Client: Which surface of the target does the binder cover?

Consultant: Mainly a loop bearing two tyrosines and other hydrophobic residues, plus a nearby strand, on a zinc-ribbon domain-containing protein from Bacillota. All structures and binding effects here are computed predictions, not measurements.

Client: The target sequence is: MFCNKCGAEIDINDKFCNSCGEKIENKDIGSIIFKREKQYYGCIVPIKVFMDGNLVATLNSNTEVTVNTTIGKHKIMFDLWSGNGAEEIEITKEHPNVKVTFKLKMGVVTTKPQIIKIENI

The starting minibinder, of 77 residues, is: SMSLRQILQLAIPNQMPQMLRAVEQQPQYVDEVIAWFDDMLAKMQKDYKNLDKDDKKQFKAMKKAYKKLKKIKKANQ

A model of the two together, with the target as the first chain:
């Protein structure tokens, strides 16, 4: 990303531009890391991740992806041929970067994805 | 007919009978299915202390199905 004052290239983690000292603010943009936890159960079956109705990732076991998104509430759906799971995640200005860890769970009737942890980063 | 990938995606405990039937109907894949089972069973055995409940069910179901896969291979030789 680039400093909006001087145009110098900056890292997303910089708090101030090293070239001009401008404070770096990432208002209205956050991120979600979707991590599929390592497991042997169902590991050959990829899981589709939808955010607000759009396919944003297809994840194999023990893989992850970072998705940039807006501040606010987002509906997350994990999908595979045998079932799906859905949950709402809120990204805030106070906690704009979130990690969502999920895996397959054997249910009574069907196997479906389940979020096991949500972390502010 | 099913591809090898589609057959392997049935290798989940509640779908294992369907996987075995697919291999019986398409025995040209039996060696590759056995090879995948060998690799996966070896990995799970090595990692056994870290398996959760669902992984242990997967391991048990695969051991049972492995014996049946060997029988299918022998019957088609």
């Amino acid at each position: 990303m680039f400093c909006n004052k001087c145009g110098a290239e900056i890292d997303i983690n910089d708090k101030f531009c090293n070239s001009c000292g401008e404070k770096i603010e990432n208002k209205d943009i956050g991120s979600i890391i979707f991590k599929r936890e390592k497991q042997y159960y169902g590991c050959i079956v990829p899981i589709k991740v939808f955010m607000d109705g759009n396919l944003v990732a297809t994840l194999n076991s023990n893989t992850e992806v970072t998705v940039n998104t807006t501040i606010g509430k987002h509906k997350i759906m994990f999908d595979l041929w045998s079932g799906n799971g859905a949950e709402e995640i809120e990204i805030t200005k106070e906690h704009p970067n979130v990690k969502v860890t999920f895996k397959l769970k054997m249910g009574v009737v069907t196997t479906k994805p389940q979020i096991i942890k949500i972390e502010n980063i | 007919s099913m591809s090898l990938r589609q057959i392997l995606q049935l290798a989940i405990p509640n779908q294992m009978p369907q996987m075995l039937r697919a291999v019986e109907q398409q025995p040209q894949y039996v060696d590759e299915v056995i090879a995948w089972f060998d690799d996966m069973l070896a990995k799970m055995q090595k990692d056994y202390k870290n398996l959760d409940k669902d992984d242990k069910k997967q391991f048990k179901a695969m051991k049972k199905a492995y014996k049946k896969l060997k029988k299918i291979k022998k019957a088609n030789q």

The first step pairs L8V with D55E. What happens?

Consultant: Binder Leu8 rests on target Ile44, while binder Asp55 lies against target Gln39 and Tyr40 and hydrogen-bonds to the backbone of Tyr40 and Tyr41. The pair gives a large predicted loss, with no reliable binding pose. Longer glutamate may misplace those bonds, but either mutation could be responsible.

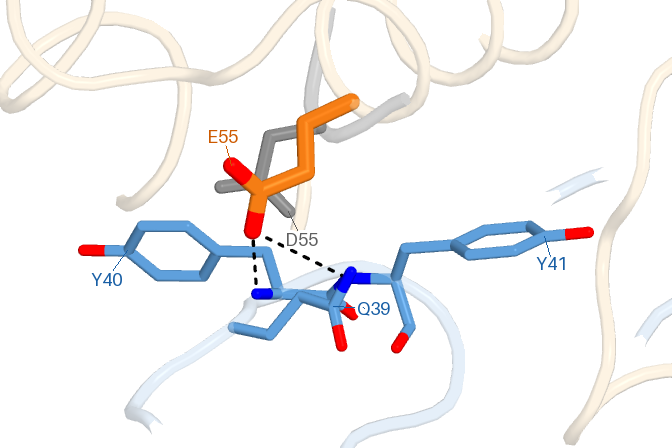
D55E beside target Gln39, Tyr40 and Tyr41, with the old side chain gray, the new one orange and target residues blue. Throughout, dashed lines are the polar contacts of just the one model drawn; the text follows the consensus of the predictions, so the two can differ.

Client: What about L8F with D54N?

Consultant: Besides the Leu8 contact with target Ile44, this involves binder Asp54, which touches target Tyr41 and Met106 and bonds to the latter's backbone. Predicted binding is greatly reduced. No dependable pose emerges, and the two effects cannot be separated.

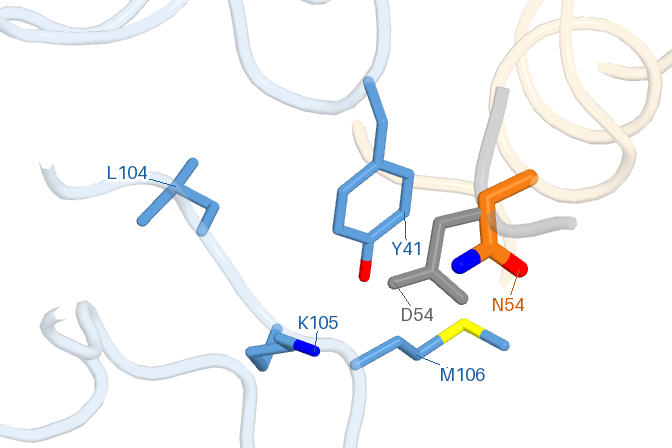
D54N near target Tyr41, Lys105 and Met106.

Client: And K49E with Q58L?

Consultant: Binder Lys49 has no lasting target contact, and Gln58 leans on target Tyr41. Together the mutations are predicted to be beneficial, and both enter the baseline, the design that later steps build on. Glu49 makes no stable contact either, while Leu58 meets both target Tyr40 and Tyr41. Hydrophobic packing plausibly helps, though neither mutation is tested alone.

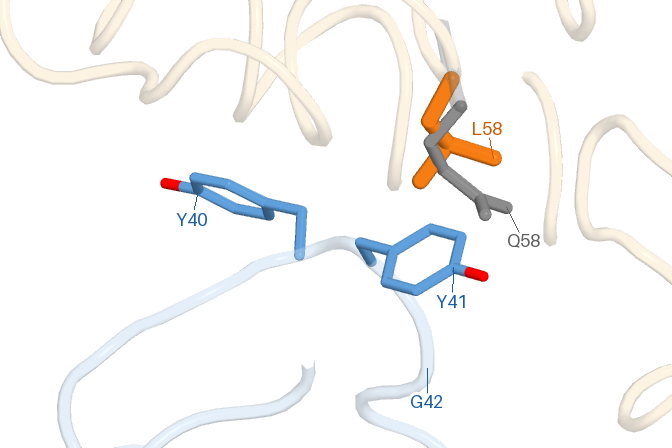
Q58L with target Tyr40, Tyr41 and Gly42.

Client: What does A61Q do?

Consultant: Binder Ala61, in helix 4, has no regular partner on the target. Predicted binding is reduced. Glutamine finds no partner either, so the contacts leave this unexplained.

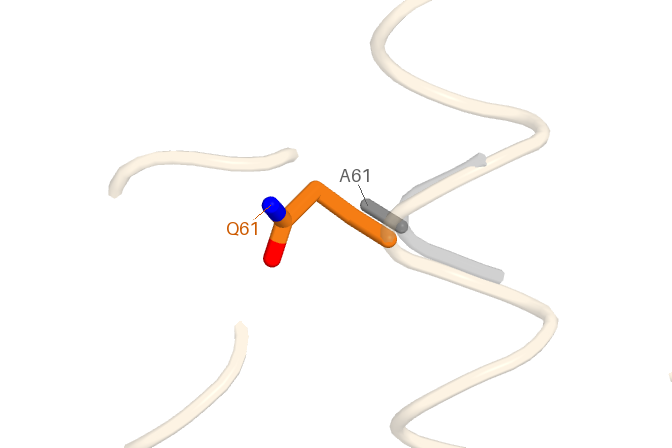
A61Q, with no target residue close enough to draw.

Client: How does D52N fare?

Consultant: Asp52, in a binder loop, hydrogen-bonds to target Gln39 and forms a salt bridge with target Lys103. The mutation is predicted to be harmful. Asparagine only grazes Gln39 and loses the bridge, suggesting that the charge matters.

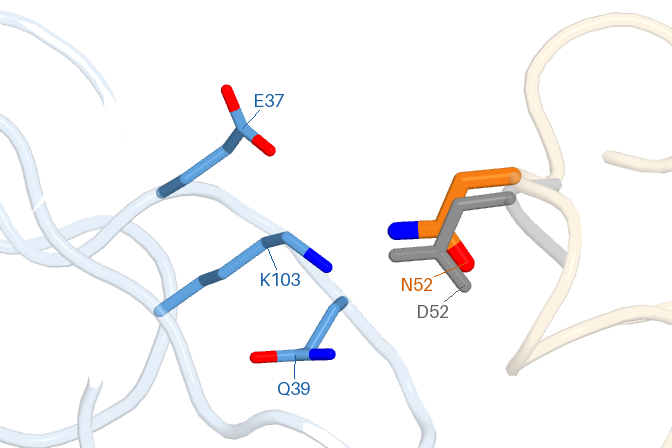
D52N near target Glu37, Gln39 and Lys103.

Client: And I12N?

Consultant: Binder Ile12, in helix 1, sits against target Tyr41. Predicted binding is essentially unchanged, and the baseline keeps isoleucine. Asparagine hardly reaches the ring, so that contact seems to contribute little.

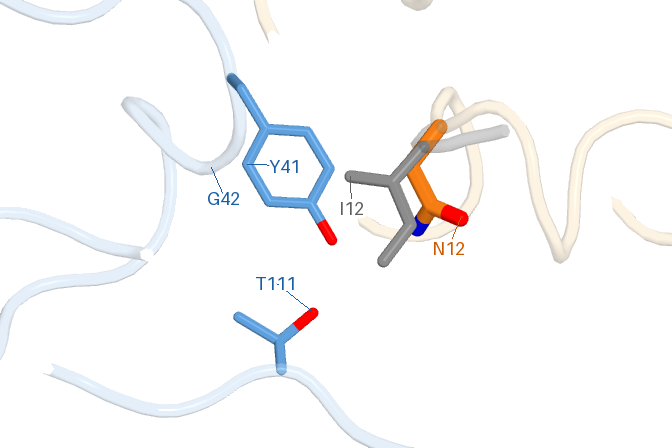
I12N with target Tyr41, Gly42 and Thr111.

Client: What comes of M40W?

Consultant: In the baseline, binder Met40 in helix 3 touches target Tyr40 and Cys43. There is a large predicted loss. Tryptophan keeps both partners, and binder Trp36 gains contact with target Ile44, so the contacts offer no explanation. The bulky ring may fit poorly.

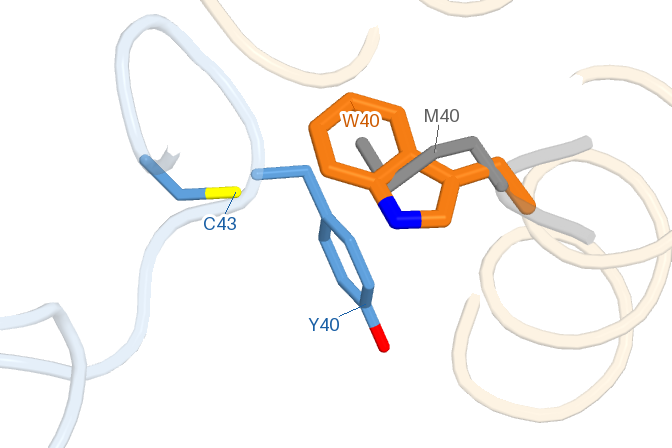
M40W against target Tyr40 and Cys43.

Client: Suppose Q9Y and M44F come together?

Consultant: Binder Gln9 lies on target Ile44 and Val45, and binder Met44 on target Tyr40. The combination is predicted to be strongly deleterious. Tyr9 adds target Trp81, and binder Phe44 and Lys43 touch target Tyr40, but binder Leu58 loses that ring and Asp55 loses target Gln39. The aromatics may displace their neighbors, though neither can be singled out.

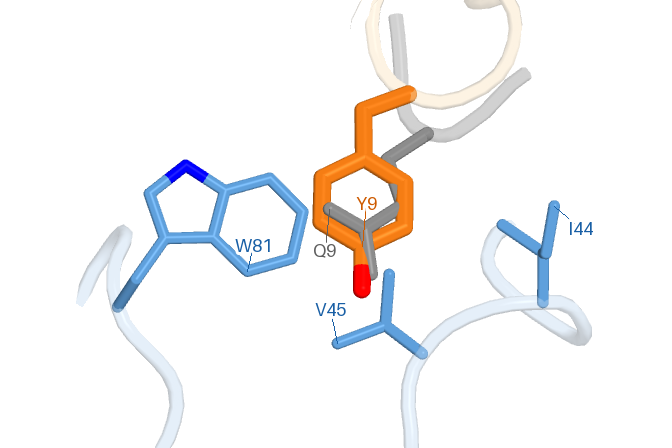
Q9Y beside target Ile44, Val45 and Trp81.

Client: What about N14E?

Consultant: Asn14, in a binder loop, just brushes target Gly107 and Val108. The step brings a predicted loss. Glu14 hydrogen-bonds to target Tyr41 and Thr111 and touches Met106, but binder Ile12 and Asp55 lose their packing on target Tyr41 and Gln39, respectively. The new bonds apparently do not repay the disturbance.

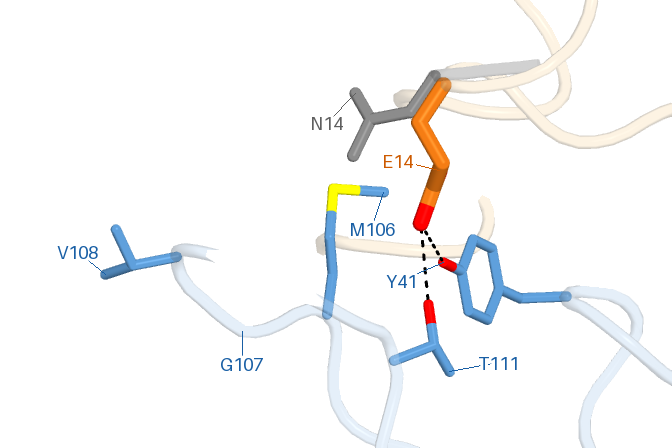
N14E among target Tyr41, Met106, Gly107, Val108 and Thr111.

Client: How does D47Y turn out?

Consultant: Binder Asp47 forms a salt bridge with target Lys38 and both touches and hydrogen-bonds to target Tyr40. Predicted binding is sharply reduced. The new tyrosine scarcely meets Tyr40, although binder Lys43 now does. Losing both polar links is the likely cost.

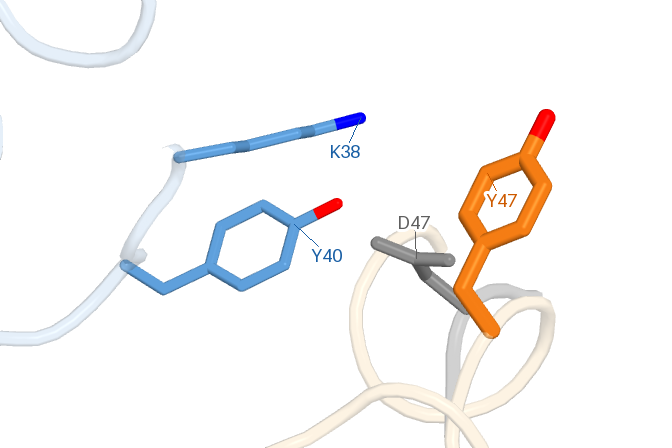
D47Y with target Lys38 and Tyr40.

Client: And L8W alone?

Consultant: Binder Leu8 still rests on target Ile44. This mutation is predicted to be deleterious. Trp8 holds no persistent contact, and binder Gln9 loses target Val45. Leucine's size and shape may suit this spot, which would also fit the paired steps with valine and phenylalanine.

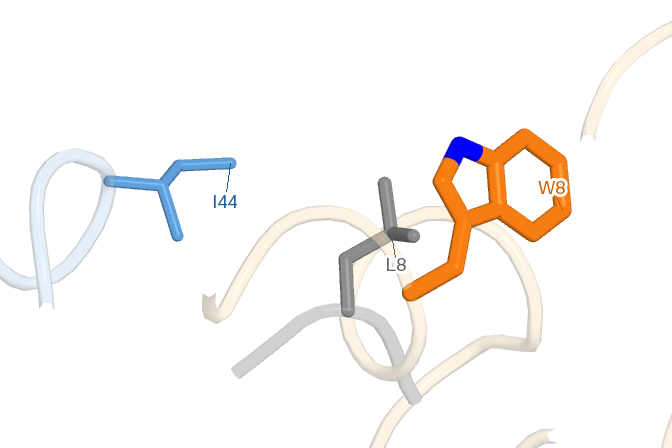
L8W near target Ile44.

Client: What does K43V change?

Consultant: Binder Lys43 only skims target Tyr40. The predicted loss is large, even though valine settles against that ring. The contacts do not account for it, but a beta-branched residue may destabilize helix 3.

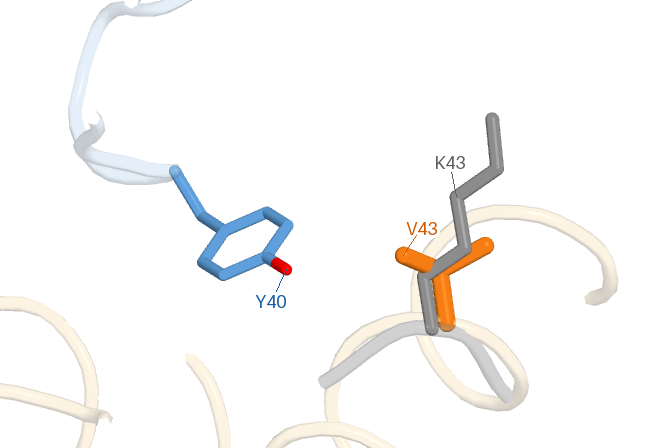
K43V beside target Tyr40.

Client: What about D55N?

Consultant: Binder Asp55 touches target Gln39 and Tyr40 and bonds to the backbone of Tyr40 and Tyr41. The swap is predicted to be very harmful, leaving no reliable pose. A carboxylate can accept hydrogen bonds from backbone NH groups through both oxygens, whereas asparagine has only one. With the earlier glutamate pair, this suggests that charge, and perhaps length, matters.

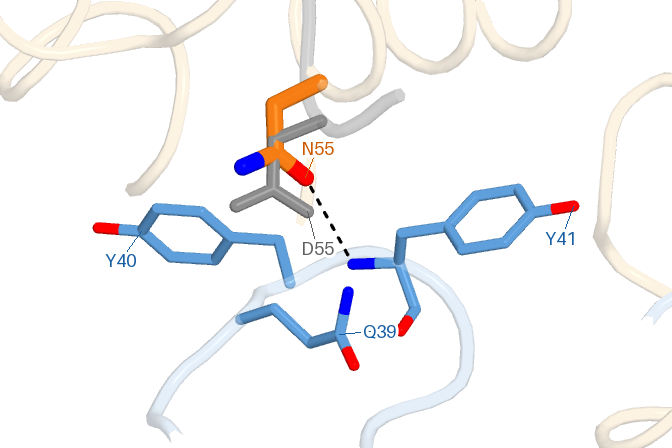
D55N with target Gln39, Tyr40 and Tyr41.

Client: How does P13L fare?

Consultant: Binder Pro13, at the end of helix 1, contacts target Tyr41 and Met106. Predicted binding is improved, and leucine joins the baseline. It reaches target Tyr41, Val45, Trp81 and Thr111. Binder Ile12 shifts from target Tyr41 to Tyr40 and Gly42, making a backbone-to-backbone hydrogen bond with the glycine. This fit probably outweighs binder Met40 losing target Cys43 and Leu58 losing target Tyr40.

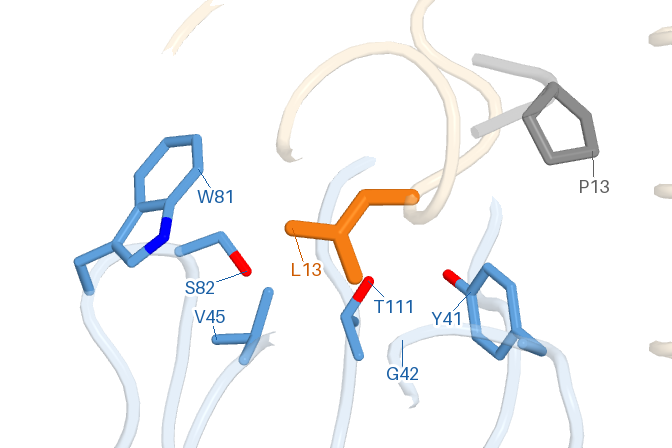
P13L, with the old binder laid onto the new pose, near target Tyr41, Val45, Trp81 and Thr111.

Client: And L58K?

Consultant: Binder Leu58 now lies against target Tyr41 alone. A large predicted loss follows, with no trustworthy pose. Leucine and the original glutamine are both uncharged, so the cost may come from burying a charge.

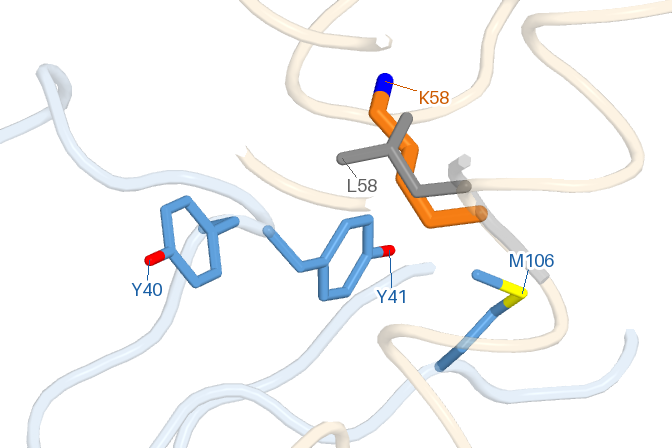
L58K near target Tyr40, Tyr41 and Met106.

Client: What happens with Q9E?

Consultant: Binder Gln9 contacts target Ile44 and Val45. This step gives a predicted gain and is carried into the baseline. Glutamate keeps both contacts and adds packing and a hydrogen bond with target Trp81, whose ring NH likely suits a carboxylate. Binder Leu13 also picks up target Gly42, and Leu58 regains target Tyr40.

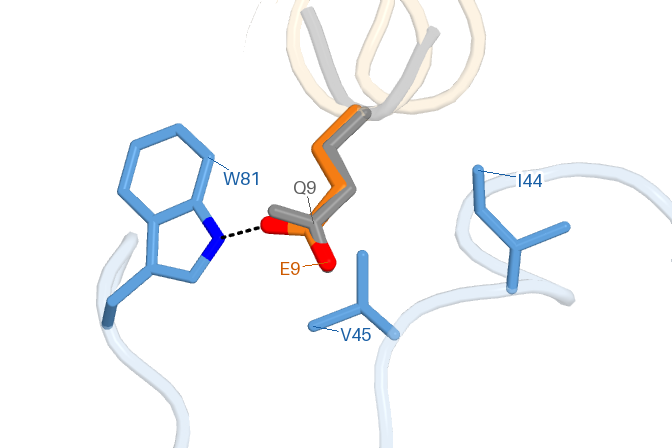
Q9E with target Ile44, Val45 and Trp81.

Client: What does I12N do on this baseline?

Consultant: Binder Ile12 now touches target Tyr40, Gly42, Cys43 and Ile44, with its backbone bonded to Gly42. The mutation is predicted to be neutral, so isoleucine stays. Asparagine keeps that bond and adds others to the target backbone at Tyr40, Cys43 and Ile44, but packs less widely, and binder Leu58 loses target Tyr40. Polar gains seem to balance lost packing.

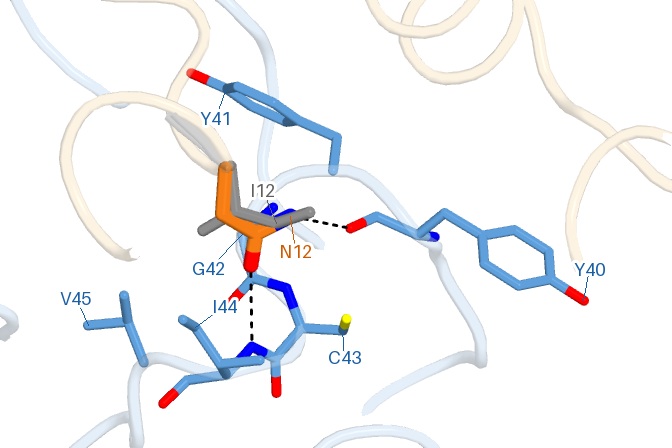
I12N beside target Tyr40, Gly42, Cys43 and Ile44.

Client: Which design is best overall?

Consultant: The one carrying Q9E, P13L, K49E and Q58L, with a large predicted gain over the start. Its sequence is: SMSLRQILELAILNQMPQMLRAVEQQPQYVDEVIAWFDDMLAKMQKDYENLDKDDKKLFKAMKKAYKKLKKIKKANQ

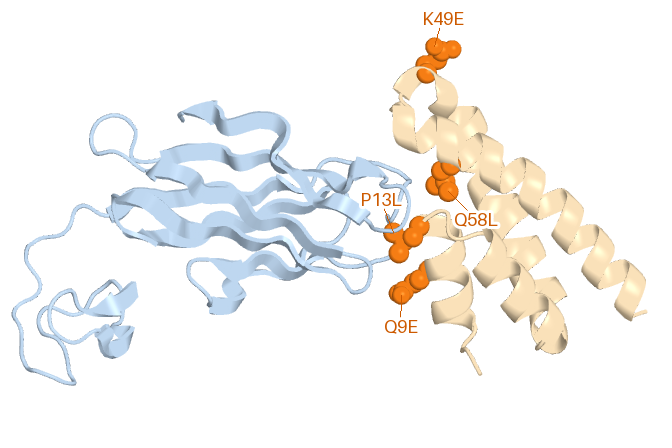
The final complex, target pale blue and binder pale orange, with side chains that differ from the start as orange spheres.

Client: So what does this target want from a binder?

Consultant: The predictions favor hydrophobic packing around the target loop from Tyr40 to Val45, anchored by well-placed carboxylates. Binder Asp55 bonds to that loop's backbone, Asp47 pairs with target Lys38, Asp52 with target Lys103, and Glu9 with target Trp81. For packing, they favor leucine at binder positions 8, 13 and 58 and keeping methionine at 40 and probably 44. Position 12 accepts isoleucine or asparagine.

They disfavor neutralizing the binder's anchoring aspartates, or placing lysine at 58, valine at 43 or tryptophan at 8 or 40. Extra contacts alone, as with binder Glu14, do not ensure a predicted gain.